Designing a nanobody against an archaeal VapC9 PIN-like protein

The target was the VapC9 PIN-like domain-containing protein from Archaea: MKKKKVILDTNFLLIPGQFKIDIFTQIENLVKEPIVLCIINKSIKELNQLAVVGKEKDRFAAKLALVLIRQKNLKTLNSFATKRSVDDIIVRKADNNTYVATQDKALRKRLREKKAKIIGMRQKKYLVII

The starting binder was this nanobody, numbered sequentially along its chain: QVQLQESGGGLVQAGGSLRLSCAASGRLSSDYFMGWFRQAPGKEREFVAAIWSIDGKINYADSVKGRFTISRDNAKNTVYLQMNSLKPEDTAVYYCAAAEFVGYILEIRYWGQGTQVTVSS

A model of the two together, with the target as the first chain:
């Protein structure tokens, strides 16, 4: 049985540190089929930068995200398009077999055109498929 | 081994400008950033500005956005910090820093000795 890709954007990975939410357990409960958790390689660079250049709260959230990427064995999706944004890379990789976890309204609109499913957070507490 | 040498600090009146330079000697990896941190008396060292080597992405602390500009001269392996509209609150020792990946994690590997910037009212 084919596994569905769940791509998390950079800011979604900050949620565990910012709001003390176990997004991985919630995604597993929310998506009732086999999944592979994924992140874009450029997002890892963004998290590393934020861990150094961010405000104290954001540095903590970014460092926790980097630990969780390793602990949860997120699959890194490589892109060599160094000038493209993470959002552009996500849209290019998305299809109808893809979930994307994001709070960004503009990215969500582009993803609907690709027929990808969207996971978002409500009330800073729980995740939903939109 | 990389050494970082800052220059350009000094005393300036509020509203004035200074330009800091940081020259790197030695070889950094292909994927790094260089930038500036500052430390005022009695405070922790804080981020000011950085520029990433591969895509030229730039970050600024909120307190300096619109007033400071970071740039890089690739031929000289040098970064600059143009500081305009200086305020007394910008008074600090400014440190050049270079960060490289150690495996998966980005770490600041090199620090300069620092250059004093003093902004008088």
């Amino acid at each position: 049985m084919k596994k569905k890709k769940v791509i998390l954007d950079t800011n979604f990975l900050l949620i565990p540190g910012q709001f003390k939410i176990d997004i991985f357990t919630q995604i597993e409960n929310l998506v009732k089929e086999p999944i592979v958790l994924c992140i874009i390689n450029k997002s890892i660079k963004e998290l590393n930068q934020l861990a150094v250049v961010g405000k104290e709260k954001d540095r903590f959230a970014a460092k926790l995200a980097l630990v969780l990427i390793r602990q949860k064995n997120l699959k890194t999706l490589n892109s060599f398009a160094t000038k493209r944004s993470v959002d552009d890379i996500i849209v290019r990789k998305a299809d109808n077999n893809t979930y994307v976890a994001t709070q960004d309204k503009a990215l969500r609109k582009r993803l609907r055109e690709k027929k990808a499913k969207i996971i978002g957070m409500r009330q800073k507490k729980y995740l939903v498929i939109i | 081994q990389v050494q970082l040498q800052e220059s350009g600090g000094g005393l300036v009146q509020a509203g004035g400008s200074l330009r800091l330079s940081c020259a790197a000697s030695g070889r950094l990896s292909s994927d790094y950033f260089m930038g500036w941190f500052r430390q005022a008396p009695g405070k922790e060292r804080e981020f000011v500005a950085a520029i990433w080597s591969i895509d030229g992405k730039i970050n600024y602390a909120d307190s300096v956005k619109g007033r400071f500009t970071i740039s890089r001269d690739n031929a000289k392996n040098t970064v600059y910090l143009q500081m305009n509209s200086l305020k007394p609150e910008d008074t600090a020792v400014y440190y050049c820093a270079a960060a490289e990946f150690v495996g998966y994690i980005l770490e600041i590997r090199y620090w300069g000795q620092g250059t004093q910037v003093t902004v008088s009212s």

All structures and outcomes here came from computation, so "stronger" and "weaker" refer to predicted interfaces and never to measured affinities.

Trial 1. We begin with N59I, in the binder's CDR2, which sent predicted binding downward. The mutation traded a polar amide for a branched hydrocarbon. The starting design had no reliable placement on the target, and neither did this variant, so there were no trustworthy contacts to explain the decline. The starting design remained the current lead.

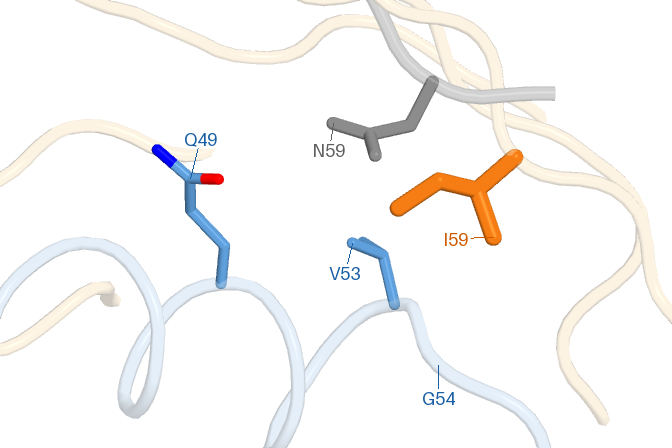
N59I is shown near target Gln49, Val53 and Gly54, with the old side chain in gray, the new one in orange and the target's residues in blue. Throughout, dashed lines are the polar contacts of just the one model drawn; the discussion ignores those that don't recur across predictions.

Trial 2. Carrying L106D in CDR3, the binder formed a weaker predicted interaction than the current lead did. A hydrophobic leucine had become a short, negatively charged aspartate, which is generally costly to bury without a partner. That was only a possible reason, since the binding geometry was uncertain both before and after. The mutation was dropped.

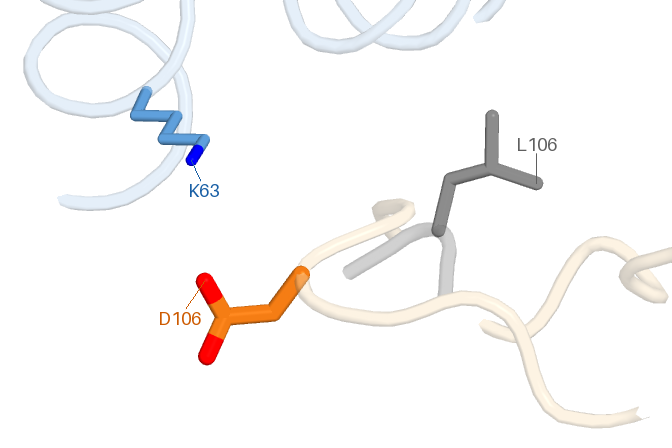
L106D is shown with target Lys63, the old binder laid onto the new pose.

Trial 3. Under L106Y, at the same position, the computed affinity moved downward. Tyrosine restored a large nonpolar surface, but as a flat ring tipped with a hydroxyl. Again the model could not settle on how the two proteins met, and contacts offered no explanation. Leu106 stayed.

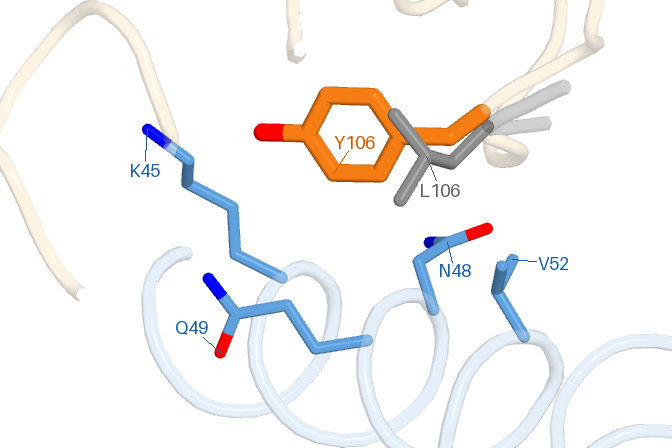
L106Y is shown with target Lys45, Asn48, Gln49 and Val52.

Trial 4. When Y104W was introduced into CDR3, predicted binding improved. With tyrosine the complex had been ill defined, and with tryptophan we had an interface to read. Trp104 lay against target Leu66 and Arg70 and made a backbone hydrogen bond to target Asn48. A backbone bond does not require any particular side chain, so the likelier advantage was the broad indole ring, which can cover both a leucine and the long stem of an arginine. This variant became the current lead.

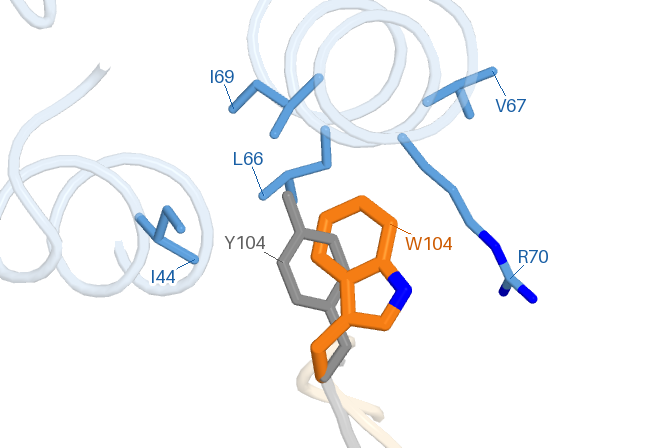
Y104W is shown with target Ile44, Leu66, Val67, Ile69 and Arg70.

Trial 5. With that new lead as the baseline, F33Y/L106Y lowered the predicted affinity. In the lead, binder Phe33 in CDR1 and Leu106 both rested on target Val52, and Leu106 also met target Asn48, through close packing and a backbone hydrogen bond. With the two tyrosines, the placement became unreliable. Extra bulk and hydroxyl groups may have suited that small hydrophobic patch poorly. L106Y had already fared worse in the starting design, but this pairing could not tell us how much each mutation mattered. Neither was kept.

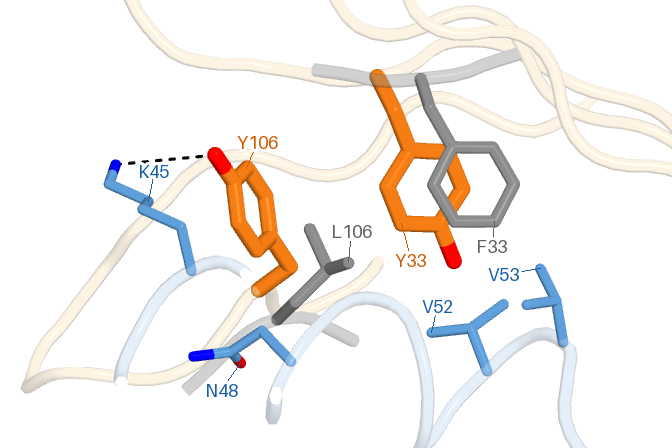
F33Y/L106Y is shown with target Lys45, Asn48, Val52 and Val53.

Trial 6. The CDR3 pair I105W/I108L was unfavorable for modelled binding. Binder Ile105 had been in contact with target Leu66, and Ile108 with target Val52, whereas the variant had no dependable position on the target. Both replacements were hydrophobic, which suggested that shape mattered here. A second tryptophan beside Trp104 might have crowded the loop, or the shifted branch at position 108 might have spoiled its fit. We could not separate the two, and both isoleucines stayed.

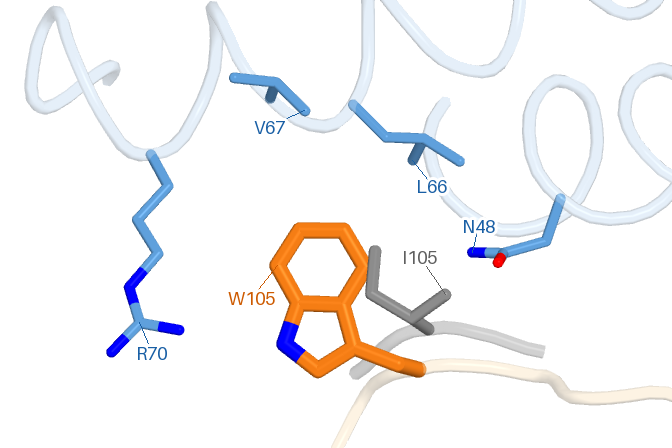
I105W is shown with target Asn48, Leu66, Val67 and Arg70, the variant laid onto the earlier design's pose.

Trial 7. For W52Q, in CDR2, the direction of predicted binding was downward. Binder Trp52 had lain against target Gln49, and with glutamine in its place the model lost confidence in the complex. Glutamine could in principle have hydrogen-bonded to that neighbor, but it is smaller and more flexible than tryptophan. The inference was that a broad, rigid surface served better there. The current lead was unchanged.

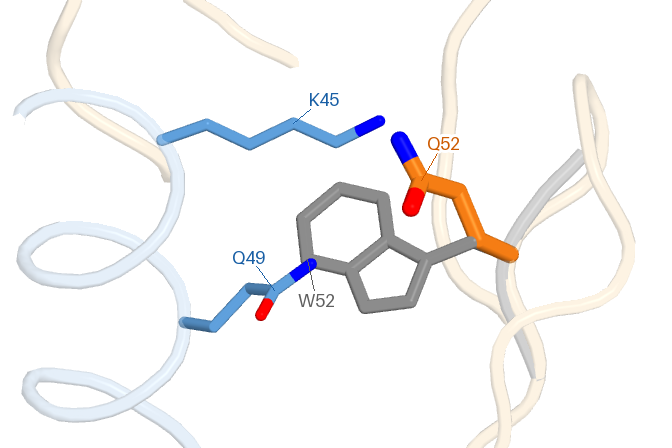
W52Q is shown with target Lys45 and Gln49, the variant laid onto the earlier design's pose.

Trial 8. Carrying W104T/L106I, the binder was predicted to interact far more weakly than the current lead. Both original residues had made backbone hydrogen bonds to target Asn48, with Trp104 covering target Leu66 and Arg70, and Leu106 covering Asn48 and Val52. No convincing arrangement remained afterward. Threonine removed most of the tryptophan's surface, and both new residues branch next to the backbone, which could have altered the loop's shape. Either mutation might have been responsible, and both were discarded.

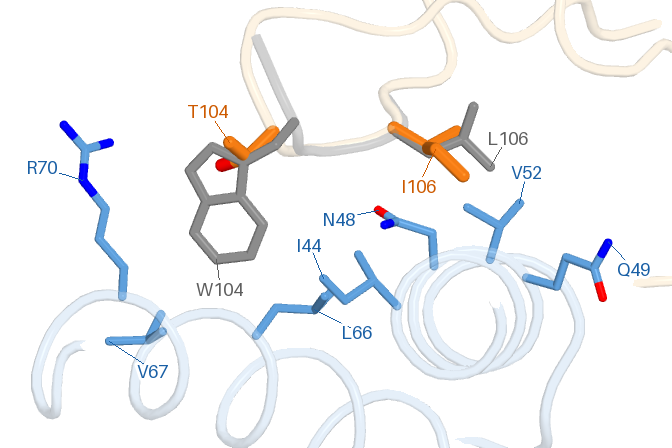
W104T/L106I is shown with target Ile44, Asn48, Gln49, Val52, Leu66, Val67 and Arg70, the variant laid onto the earlier design's pose.

Trial 9. Under L106F, the expected affinity fell sharply. Leucine's fit against target Asn48 and Val52, along with its backbone hydrogen bond, gave way to an uncertain complex. Phenylalanine has neither a charge nor a hydroxyl, so polarity could not account for every loss at this position. More plausibly, the ring was the wrong shape for the space. Leu106 was retained.

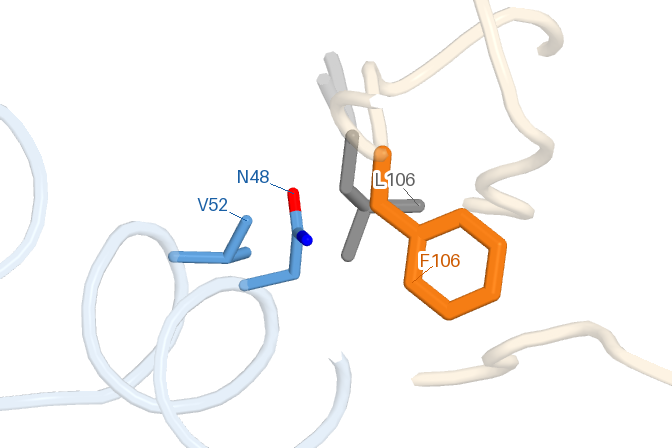
L106F is shown with target Asn48 and Val52.

Trial 10. When L106I was introduced on its own, predicted binding declined steeply. Isoleucine has the same atoms as leucine, with the branch moved closer to the backbone, yet the contacts with target Asn48 and Val52 could no longer be placed with confidence. This mutation was thus enough for a large loss, which left the contribution of W104T in trial 8 unknown. With aspartate, tyrosine, phenylalanine and isoleucine all faring worse, the position seemed to need leucine's particular shape, and the lead kept it.

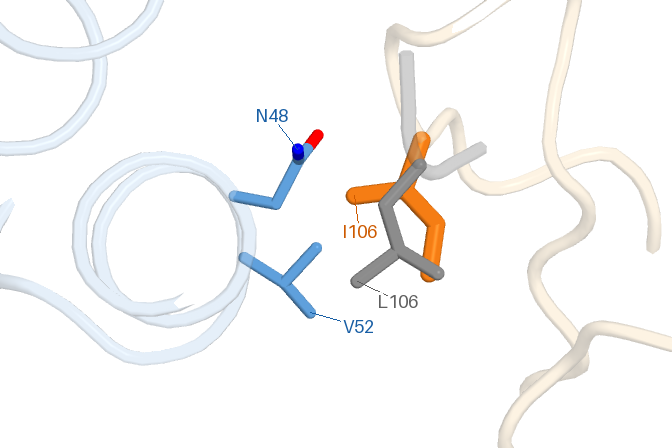
L106I is shown with target Asn48 and Val52.

Trial 11. Against the current lead, A50D in CDR2 greatly lowered the computed affinity. Binder Ala50 had only grazed target Val53, and the aspartate variant had no well-defined binding mode. Even a marginal contact can mark a spot with little tolerance. A carboxylate there would probably have been shielded from water beside a valine that could offer it no hydrogen bond. The alanine stayed.

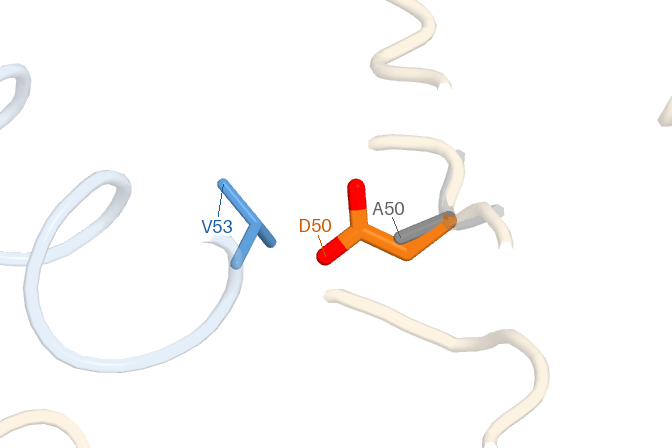
A50D is shown with target Val53, the variant laid onto the earlier design's pose.

Trial 12. F33L, in CDR1, was strongly favorable for predicted binding. Binder Phe33 had pressed against target Val52, while Leu33 merely brushed Val53, so the residue's own contacts did not explain the gain. The revealing changes came next door in CDR2, where binder Trp52 and Asn59 gained hydrogen bonds to target Gln49 and binder Lys57 lost its bond to that residue. The smaller side chain may have let CDR2 settle more closely, a reading also consistent with the decline seen when tyrosine occupied position 33. This design, Y104W/F33L, became the current lead.

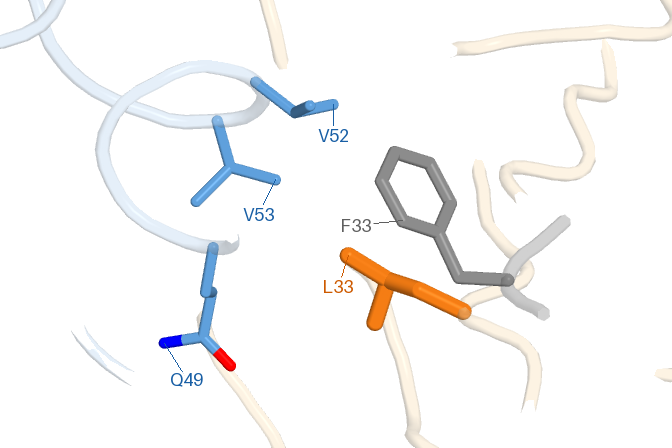
F33L is shown with target Gln49, Val52 and Val53.

Trial 13. For D31K, also in CDR1, predicted binding went steeply downward. Binder Asp31 had formed a salt bridge with target Lys45, and after the charge was reversed the complex could not be modelled reliably. The mutation probably replaced an attraction with a repulsion between lysines. It was not carried forward.

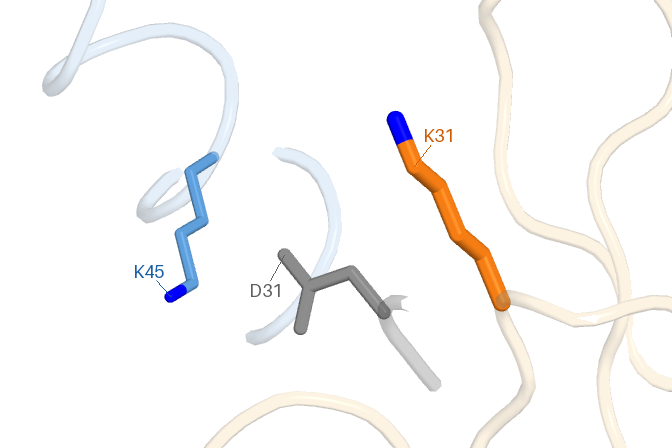
D31K is shown with target Lys45.

Trial 14. Carrying W104K, the binder formed a much weaker modelled interaction than the current lead. Tryptophan's cover over target Leu66 and Arg70, and its backbone hydrogen bond to Asn48, gave way to an unresolved placement. Lysine is long but narrow, and its positive charge may have been unwelcome near Arg70. Since uncharged tyrosine had also done worse than tryptophan, the broad ring surface seemed the common factor. Trp104 stayed.

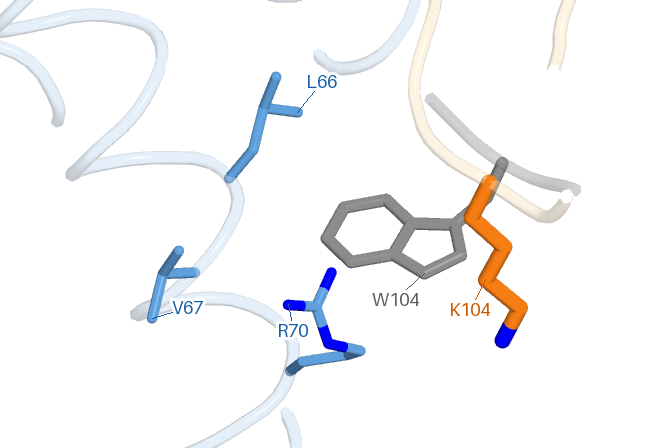
W104K is shown with target Leu66, Val67 and Arg70.

Trial 15. Under N59P/F101W, the predicted affinity moved upward. In CDR2, Asn59 had hydrogen-bonded to target Gln49, and Pro59 rested against it instead. In CDR3, Phe101 had contacted target Asn48, and the larger Trp101 reached Lys45 as well. There were apparent costs: binder Asp31 lost its salt bridge to Lys45, and framework Glu44 came near the like-charged target Glu56. The added packing may have outweighed them, though neither mutation could be credited alone. Nor did this show a general taste for nonpolar residues at position 59, given the decline with isoleucine in the starting design. Both mutations were kept.

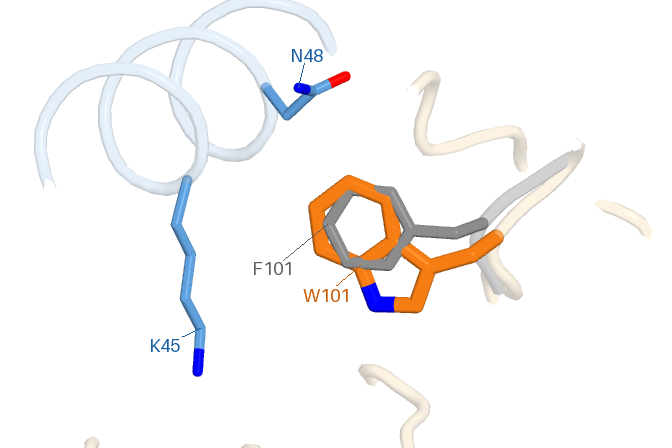
F101W is shown with target Lys45 and Asn48.

The best design overall was therefore F33L/N59P/F101W/Y104W. It had a confidently modelled interface and was predicted to bind far better than the starting nanobody.

Its sequence was: QVQLQESGGGLVQAGGSLRLSCAASGRLSSDYLMGWFRQAPGKEREFVAAIWSIDGKIPYADSVKGRFTISRDNAKNTVYLQMNSLKPEDTAVYYCAAAEWVGWILEIRYWGQGTQVTVSS

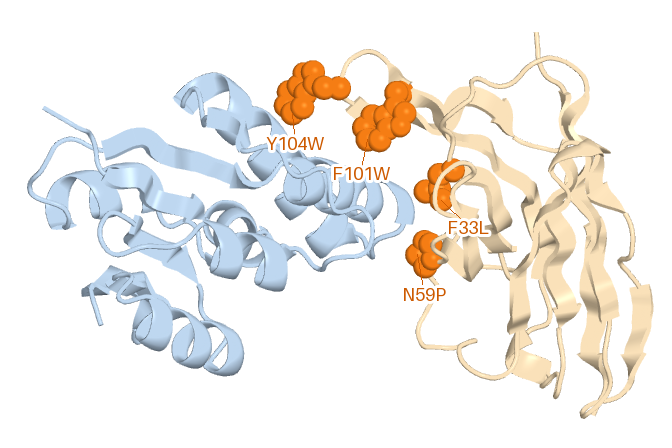
The whole final complex is shown with the target in pale blue, the binder in pale orange and the side chains that differ from the start as orange spheres.

So what did this target want from a binder? The predictions favored a closely shaped, largely hydrophobic cover for its helical surface, carried mainly by CDR3. That meant a broad tryptophan at binder position 104 over target Leu66 and Arg70, and leucine specifically at 106 against target Asn48 and Val52, with both making backbone hydrogen bonds to Asn48. Binder Ile105 and Ile108 added aliphatic contacts with target Leu66 and Val52, and framework Phe47 lay on target Val53.

Around target Lys45 and Gln49, the predictions favored large rings with polar support. Binder Trp52 lay along Lys45 and hydrogen-bonded to Gln49, while binder Asp55 formed a salt bridge with Lys45. Trp101 and Pro59 added packing there, though they were supported only as a pair. The binder did better with leucine than phenylalanine at position 33, and with alanine than aspartate at 50.

The predictions argued against positive charge facing target Lys45 or Arg70, an acid beside target Val53, smaller residues in place of binder Trp52 or Trp104, and even conservative substitutions for Leu106. Like charges remained close in the final model, binder Glu44 to target Glu56 and binder Lys57 to target Lys42, and whether relieving them would help was left untested.